Designing a minibinder against a fungal inhibitor I9 domain protein

Our target is the inhibitor I9 domain-containing protein from Tulasnella calospora MUT 4182.

Target sequence: MSTTGTPTAPRGDGSANYIVVFKTNATQDEISSFIRGVKDQGATVNHTYTNAFKGFSAMMKPAHMRSLREHNIIEYIEPDQIVTISPANPTPQAAEPQK

Starting binder: DFLIDLIIEAMRKLKKQMPPKLQEKAQKIIEILEELKKDGSGFEEKVKAIGELLQEFIKEVAEMPDENREKLLAVVEEIYILLMIFYRRHQKQQ

This is the structural model for those sequences.
């Protein structure tokens, strides 16, 4: 078994949810490649945002988050713990309490 | 001013797609945002008021019978996300 046995719905390794905001000039190809790379490094992407801003929410370790913050297409990254409305996936008729 | 300009722009686009009753509410939100941009006084009270108005917006948009309901809901929810980030970052600067 892995080291933490049965972690909570978060991984239990100190990972937290973050909202990542891209710069306005980030292209869709750059965004798609970036998100793919983030997933490959072990983050869990919860939702992508394309309607009012370009961004995504993901669970990752703080050290991973800090390395992403320095990338040239990132405007900034914020913890997701204060944002309580469901960032809806493309299924708009449900507030999604768990993803 | 990246966040507040983005929120205002998104609200203006949203307003154009609303029935007249919701346009008035959207305009009220825009006016409060413009006050915050010009003068930061009453920041916490104004952000709370905007947040409450946005939550009412979400409820009203969710009840629309329109094919565009899903897209409009996503826009409103993303605006709310931006507002909360804007609030949190302001708290860090204090």
């Amino acid at each position: 078994m892995s080291t933490t046995g049965t972690p909570t719905a978060p991984r239990g390794d100190g990972s937290a949810n973050y909202i990542v905001v891209f710069k306005t000039n980030a292209t869709q190809d750059e965004i798609s490649s970036f998100i793919r790379g983030v997933k490959d490094q072990g983050a869990t992407v919860n939702h992508t945002y394309t309607n009012a801003f370009k961004g995504f929410s993901a669970m990752m370790k703080p050290a991973h988050m800090r390395s992403l913050r320095e990338h040239n297409i990132i405007e900034y990254i914020e913890p997701d713990q204060i944002v309580t409305i469901s960032p809806a996936n493309p299924t708009p008729q449900a507030a999604e309490p768990q993803k | 001013d990246f966040l507040i300009d983005l929120i205002i722009e998104a609200m203006r686009k949203l307003k154009k797609q609303m029935p007249p009753k919701l346009q008035e509410k959207a305009q009220k939100i825009i006016e409060i945002l413009e006050e915050l941009k010009k003068d930061g006084s009453g920041f916490e009270e104004k952000v709370k008021a905007i947040g409450e108005l946005l939550q009412e917006f979400i409820k009203e948009v969710a009840e629309m019978p329109d094919e565009n309901r899903e897209k409009l809901l996503a826009v409103v929810e993303e605006i709310y996300i931006l507002l909360m980030i804007f609030y949190r970052r302001h708290q860090k600067q204090q």

Every structure and every effect on binding here is computed, and none is measured.

We begin with A10F, in the binder's first helix, where alanine just grazes target A52. The variant ranks worse than the parent sequence, meaning the best design so far. The new ring rests on A52, but the binder shifts and loses contacts with target V21 and V83, so the extra bulk probably doesn't fit.

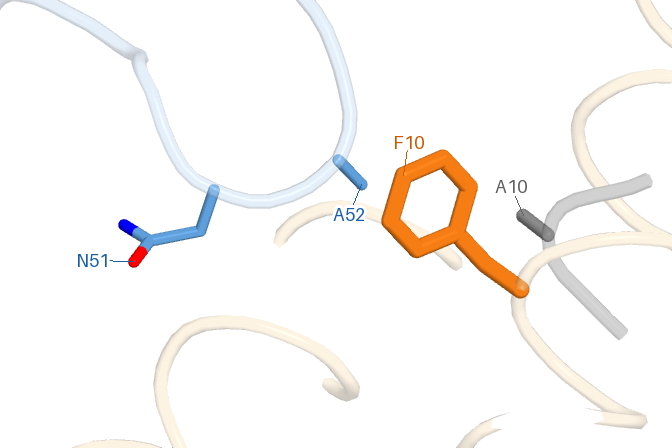
A10F beside target N51 and A52, with the old side chain gray, the new one orange and target residues blue. In every panel, a dashed line is a polar contact in that particular model; the text goes by what most predictions agree on, which may be fewer bonds.

Next comes K71V+E78G, in helix 4. Binder K71 only brushes target N51, while binder E78 lies against target Y49, N51, A52 and F53 and hydrogen bonds to N51 and the loop backbone from T50 to A52. Predicted affinity decreases sharply. No reliable bound structure emerges. Losing the glutamate's hydrogen bonds is the likely cause, though we can't separate the two mutations.

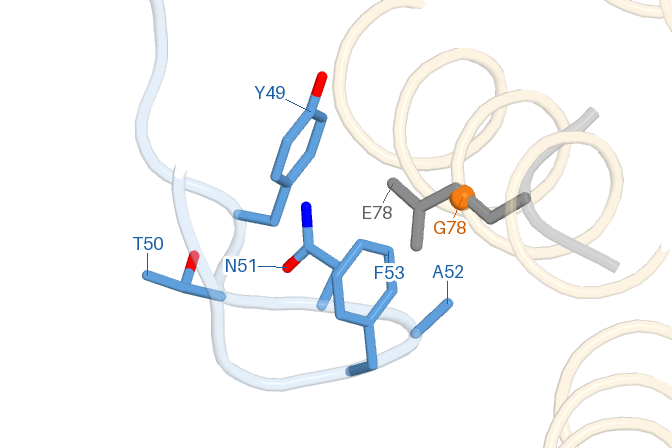
E78G with target residues Y49 through F53.

Farther along helix 4, R89M replaces an arginine that touches target Y76 and forms a salt bridge with the target's own E78. This one ranks worse. Methionine still reaches both residues, but the salt bridge goes, as does binder F2's contact with target V21. The target carboxylate may prefer a polar neighbor.

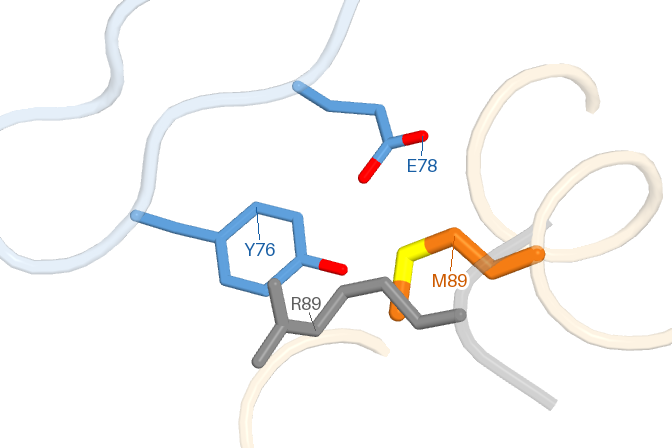
R89M next to target Y76 and E78.

In I58L+R88E, we change a helix 3 residue that skims target I85, and a helix 4 arginine that pairs with target E78 and hydrogen bonds to the backbone of target P79. The ranking hardly moves, so we keep the parent sequence. L58 makes no consistent contact, and E88 only grazes target P79 and Q81. That salt bridge appears dispensable.

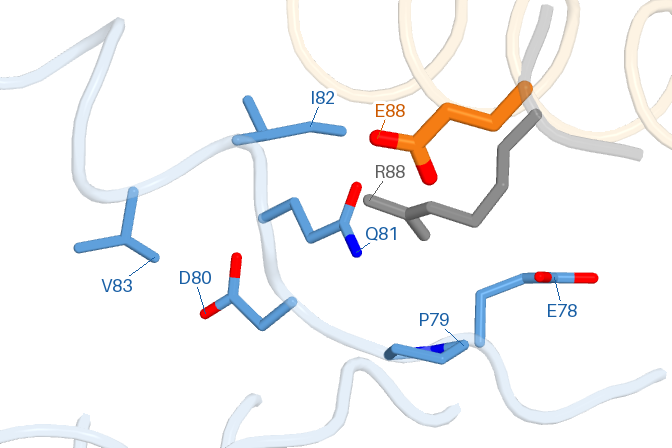
R88E alongside target E78 through V83.

Now take V75T+K92R, both in helix 4. The valine sits against target N51, and the lysine forms a salt bridge with target E78. Predicted affinity increases, and this becomes the parent sequence. R92 keeps the salt bridge, while T75 touches target N51 and A52 only lightly. Arginine may pair better with the carboxylate, or threonine may suit the polar loop, but the contacts don't settle which mutation helps.

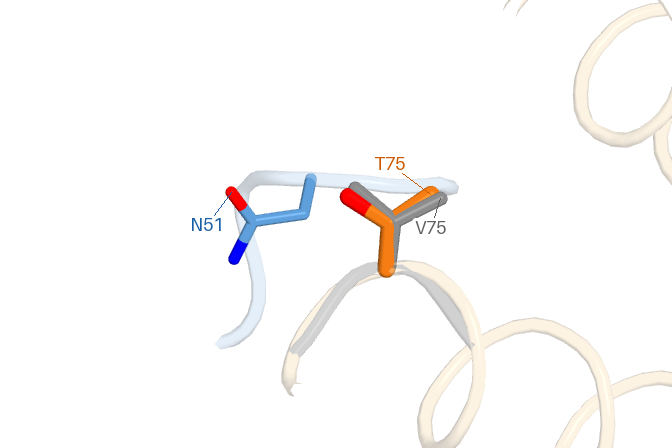
V75T near target N51, with the old binder overlaid on the new pose.

Back in helix 1, L3N changes a leucine that leans on target Y76. The variant ranks better, and we carry it forward. Asparagine keeps that contact and adds a hydrogen bond to the tyrosine, a plausible source of the gain.

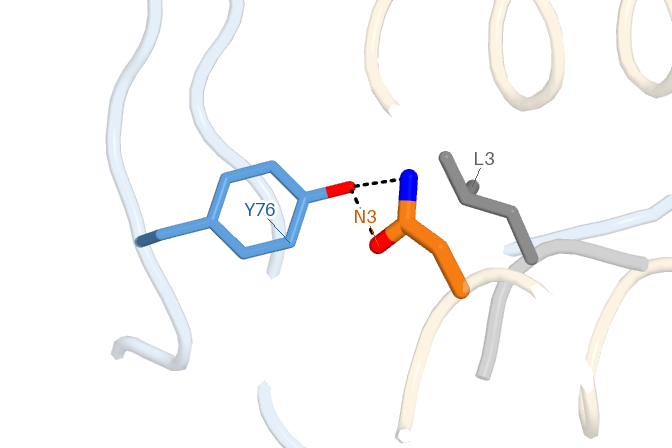
L3N beside target Y76.

G51A+I85M pairs a helix 3 glycine that has no stable target contact with a helix 4 isoleucine nestled against target I19, Y76 and E78. Predicted affinity is essentially unchanged, and neither mutation is kept. Binder A51 stays off the interface, while methionine also reaches target V21 and F53. Touching more residues need not improve a design.

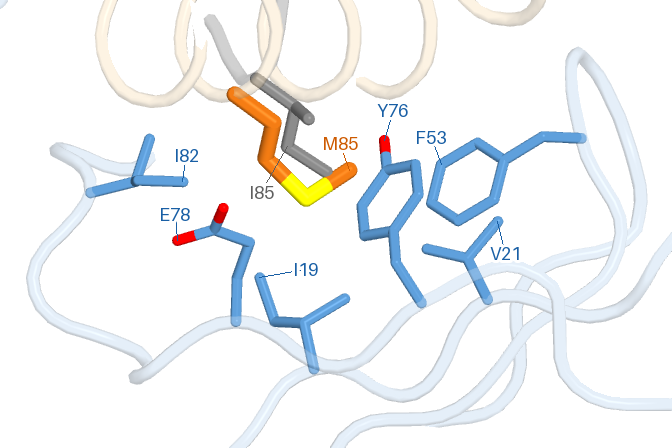
I85M among target I19, V21, F53, Y76 and E78.

What about K48Y, at a helix 3 lysine with no lasting hold on the target? It ranks level with the parent sequence, which stays. The tyrosine meets target P87, the binder shifts, and binder K71 gains a hydrogen bond to target N51. These added contacts bring no clear benefit.

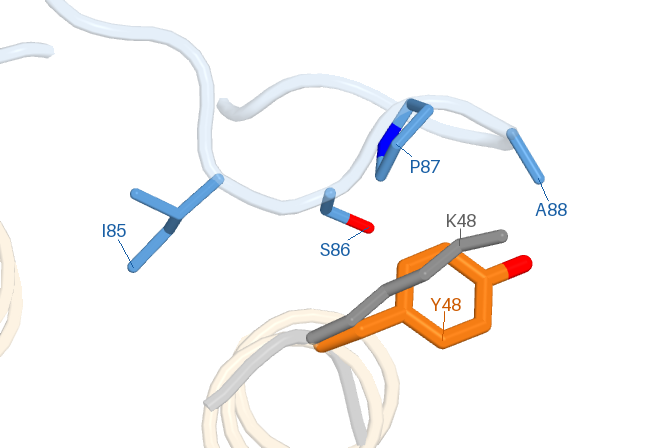
K48Y near target I85 through A88, with the old binder overlaid on the new pose.

R89Q returns to the arginine that contacts target Y76 and pairs with target E78. Here predicted affinity increases, and the mutation joins the parent sequence. Glutamine gives up the packing and the salt bridge for a hydrogen bond to target E78. Taken with the methionine result, this suggests the position needs a hydrogen bond donor more than a charge.

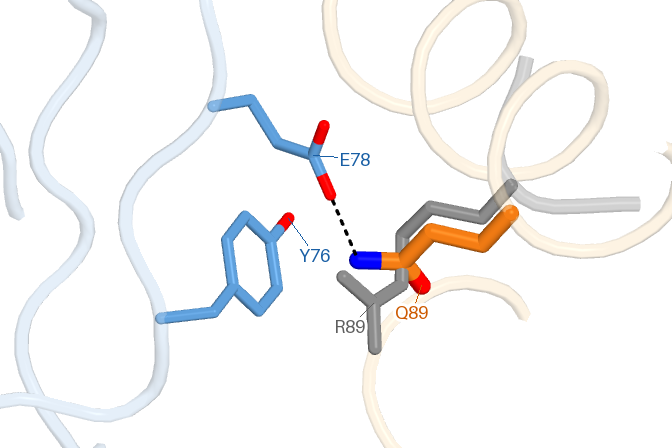
R89Q with target Y76 and E78.

With E78K+I81V, we alter the binder glutamate that grips the target's T50 to F53 loop, and a nearby isoleucine resting on target Y49 and F53. The variant ranks far worse. The binder can no longer be placed with confidence. Lysine can't accept hydrogen bonds as glutamate does, and valine offers the aromatic rings less surface, so either could contribute.

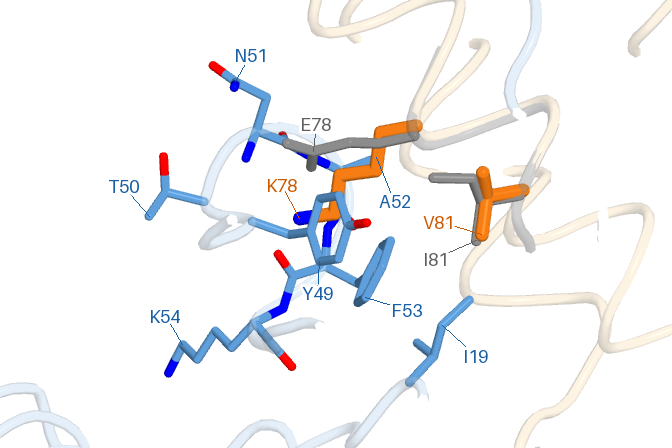
E78K+I81V overlaid on the earlier design's pose, with target I19 and Y49 through K54.

I85L swaps the binder isoleucine against target I19, Y76 and E78 for its isomer. We see a large decrease in predicted affinity. Leucine misses Y76, the binder moves, and binder F2 loses target V21, T24 and E75. Since the methionine variant keeps Y76 and is tolerated, shape and reach probably matter here beyond hydrophobicity.

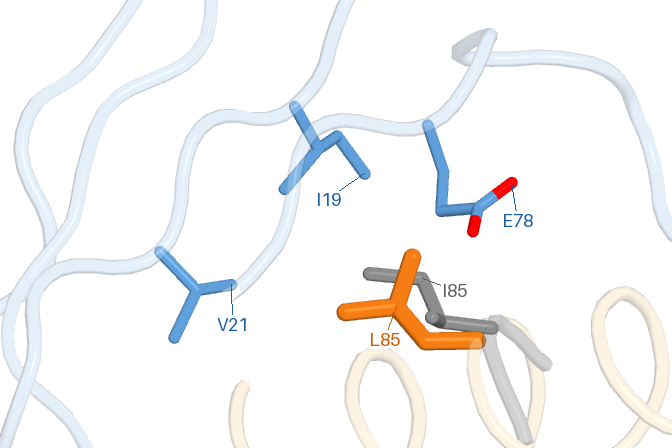
I85L with target I19, V21 and E78, the old binder overlaid on the new pose.

Then there is R92T, at the arginine forming a salt bridge with target E78. It ranks worse. Threonine makes no persistent contact, presumably because it is too short to reach the carboxylate and has no charge to attract it.

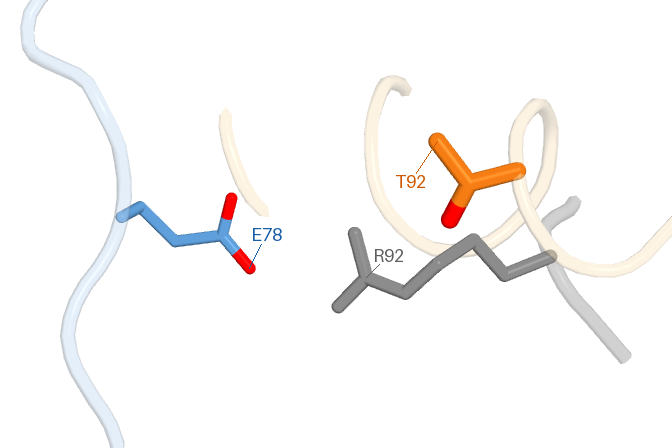
R92T and target E78.

F2M+L82H involves two helices. Binder F2, in helix 1, spreads over target V21, T24, E75 and Y76, and binder L82, in helix 4, touches target F53. Predicted affinity decreases steeply. Methionine retains only E75, and histidine trades F53 for a hydrogen bond to target Y76. Lost nonpolar packing at either site could be responsible.

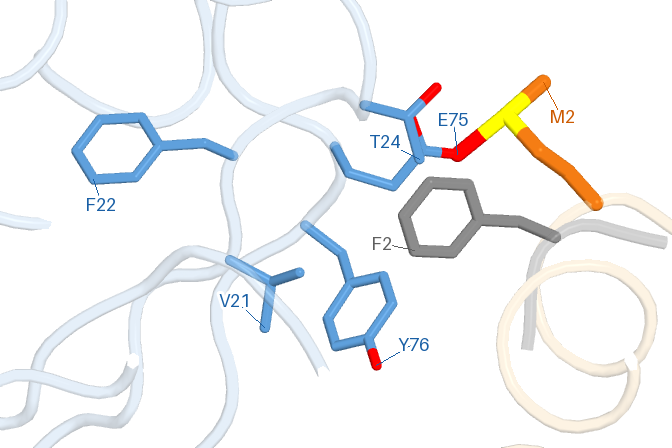
F2M with target V21, T24, E75 and Y76.

In F2D+E77D, that same phenylalanine changes along with a helix 4 glutamate that skims target T84 and I85. The pair ranks worse. D2 puts a negative charge near target E75, D77 has no regular partner, and the binder shifts, picking up contacts with target V83 and I85. Repulsion and the missing ring are plausible costs, though neither is isolated.

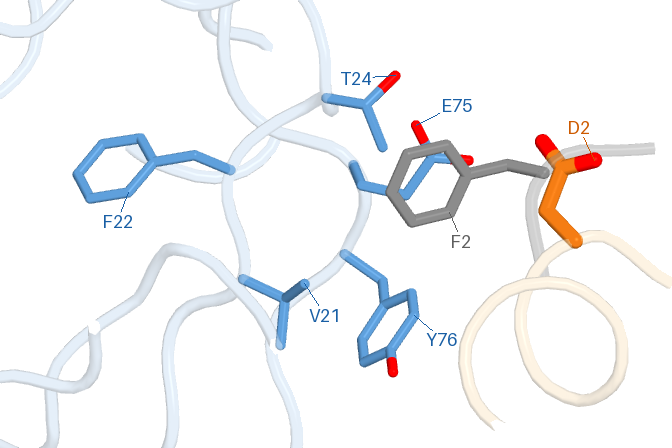
F2D with target V21, T24, E75 and Y76.

I58R revisits the helix 3 isoleucine that lightly touches target I85. Predicted affinity holds about steady, and we leave the parent sequence alone. Arginine settles against that residue as the binder shifts. Together with the earlier leucine variant, this suggests a tolerant position at the interface's edge.

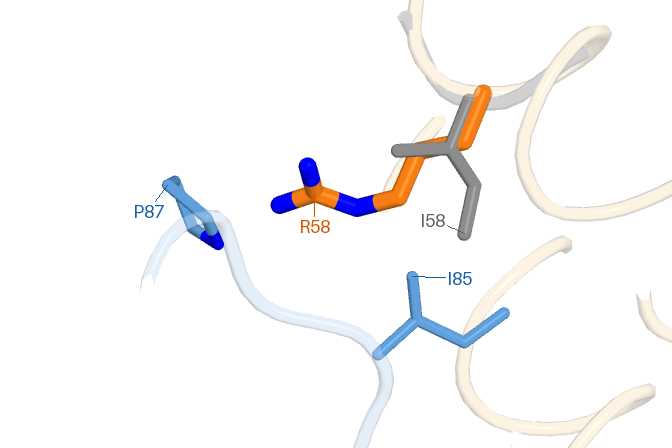
I58R near target I85 and P87, with the old binder overlaid on the new pose.

Consider F2I+R88W. Binder F2 covers target V21, T24, E75 and Y76, and binder R88 now touches target Q81 and hydrogen bonds to the backbone of target P79. This variant ranks worse. In a shifted pose, tryptophan contacts target I19, E78, D80, Q81 and I82, while isoleucine merely brushes target E75. The tryptophan may fail to make up for the lost phenylalanine, or may itself displace the binder.

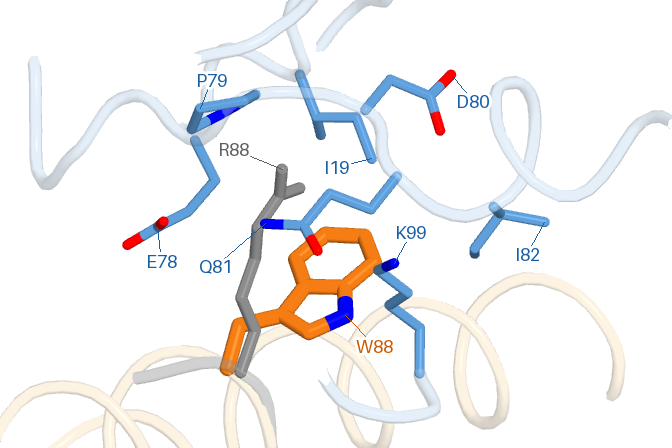
R88W with target I19 and E78 through I82, the old binder overlaid on the new pose.

K71Y+E78Q changes the lysine that grazes target N51 and the glutamate bonded to the target's T50 to F53 loop. The ranking is about the same, so the parent sequence stands. Glutamine keeps the packing and the hydrogen bonds to target N51 and A52, but loses those to T50 and F53. Binder Y71 and T75 both gain hydrogen bonds to N51. The negative charge seems not to be essential, although those new bonds may be compensating.

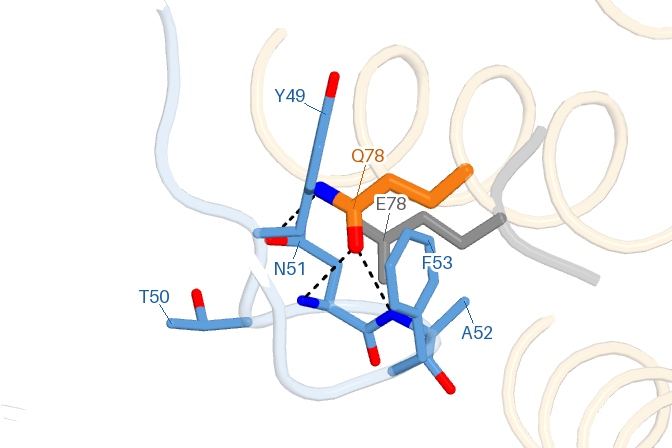
E78Q with target Y49 through F53.

The best design overall carries L3N+V75T+R89Q+K92R. It ranks far better than the start, and its interface is predicted with confidence.

Final binder: DFNIDLIIEAMRKLKKQMPPKLQEKAQKIIEILEELKKDGSGFEEKVKAIGELLQEFIKEVAEMPDENREKLLATVEEIYILLMIFYRQHQRQQ

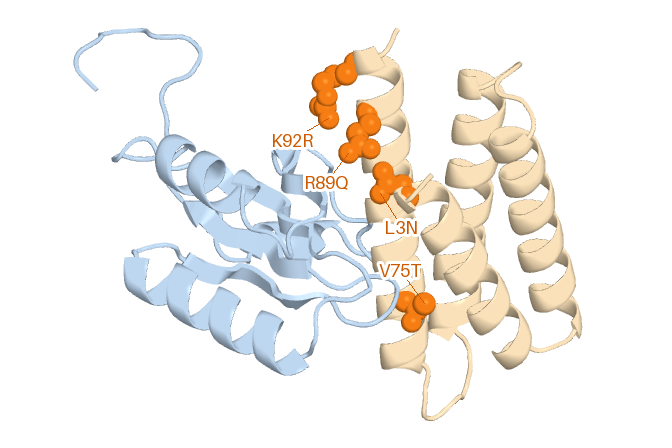
The whole final complex, with the target pale blue, the binder pale orange and side chains that differ from the start as orange spheres.

So what does this target want? The predictions favor a helix 4 anchored by a hydrogen bond acceptor at binder position 78, facing the target's T50 to F53 loop. Glutamate serves, and glutamine is tolerated alongside K71Y. They also favor nonpolar side chains next to that anchor: binder I81 and L82 against target F53, and binder I85, or possibly methionine, spanning target I19 and Y76.

Around target E78, the preference is for polar partners, with glutamine at binder position 89 and a long, positive side chain at 92. In helix 1, it is for phenylalanine at position 2 and an asparagine at 3 that hydrogen bonds to target Y76. The evidence for binder positions 2, 78, 81 and 82 comes only from paired mutations.

The predictions argue against glycine or lysine at binder position 78, leucine at 85, methionine at 89, threonine at 92, a bulky ring at 10, and giving up the ring at 2. Extra contacts from helix 3 bring no clear gain in predicted affinity.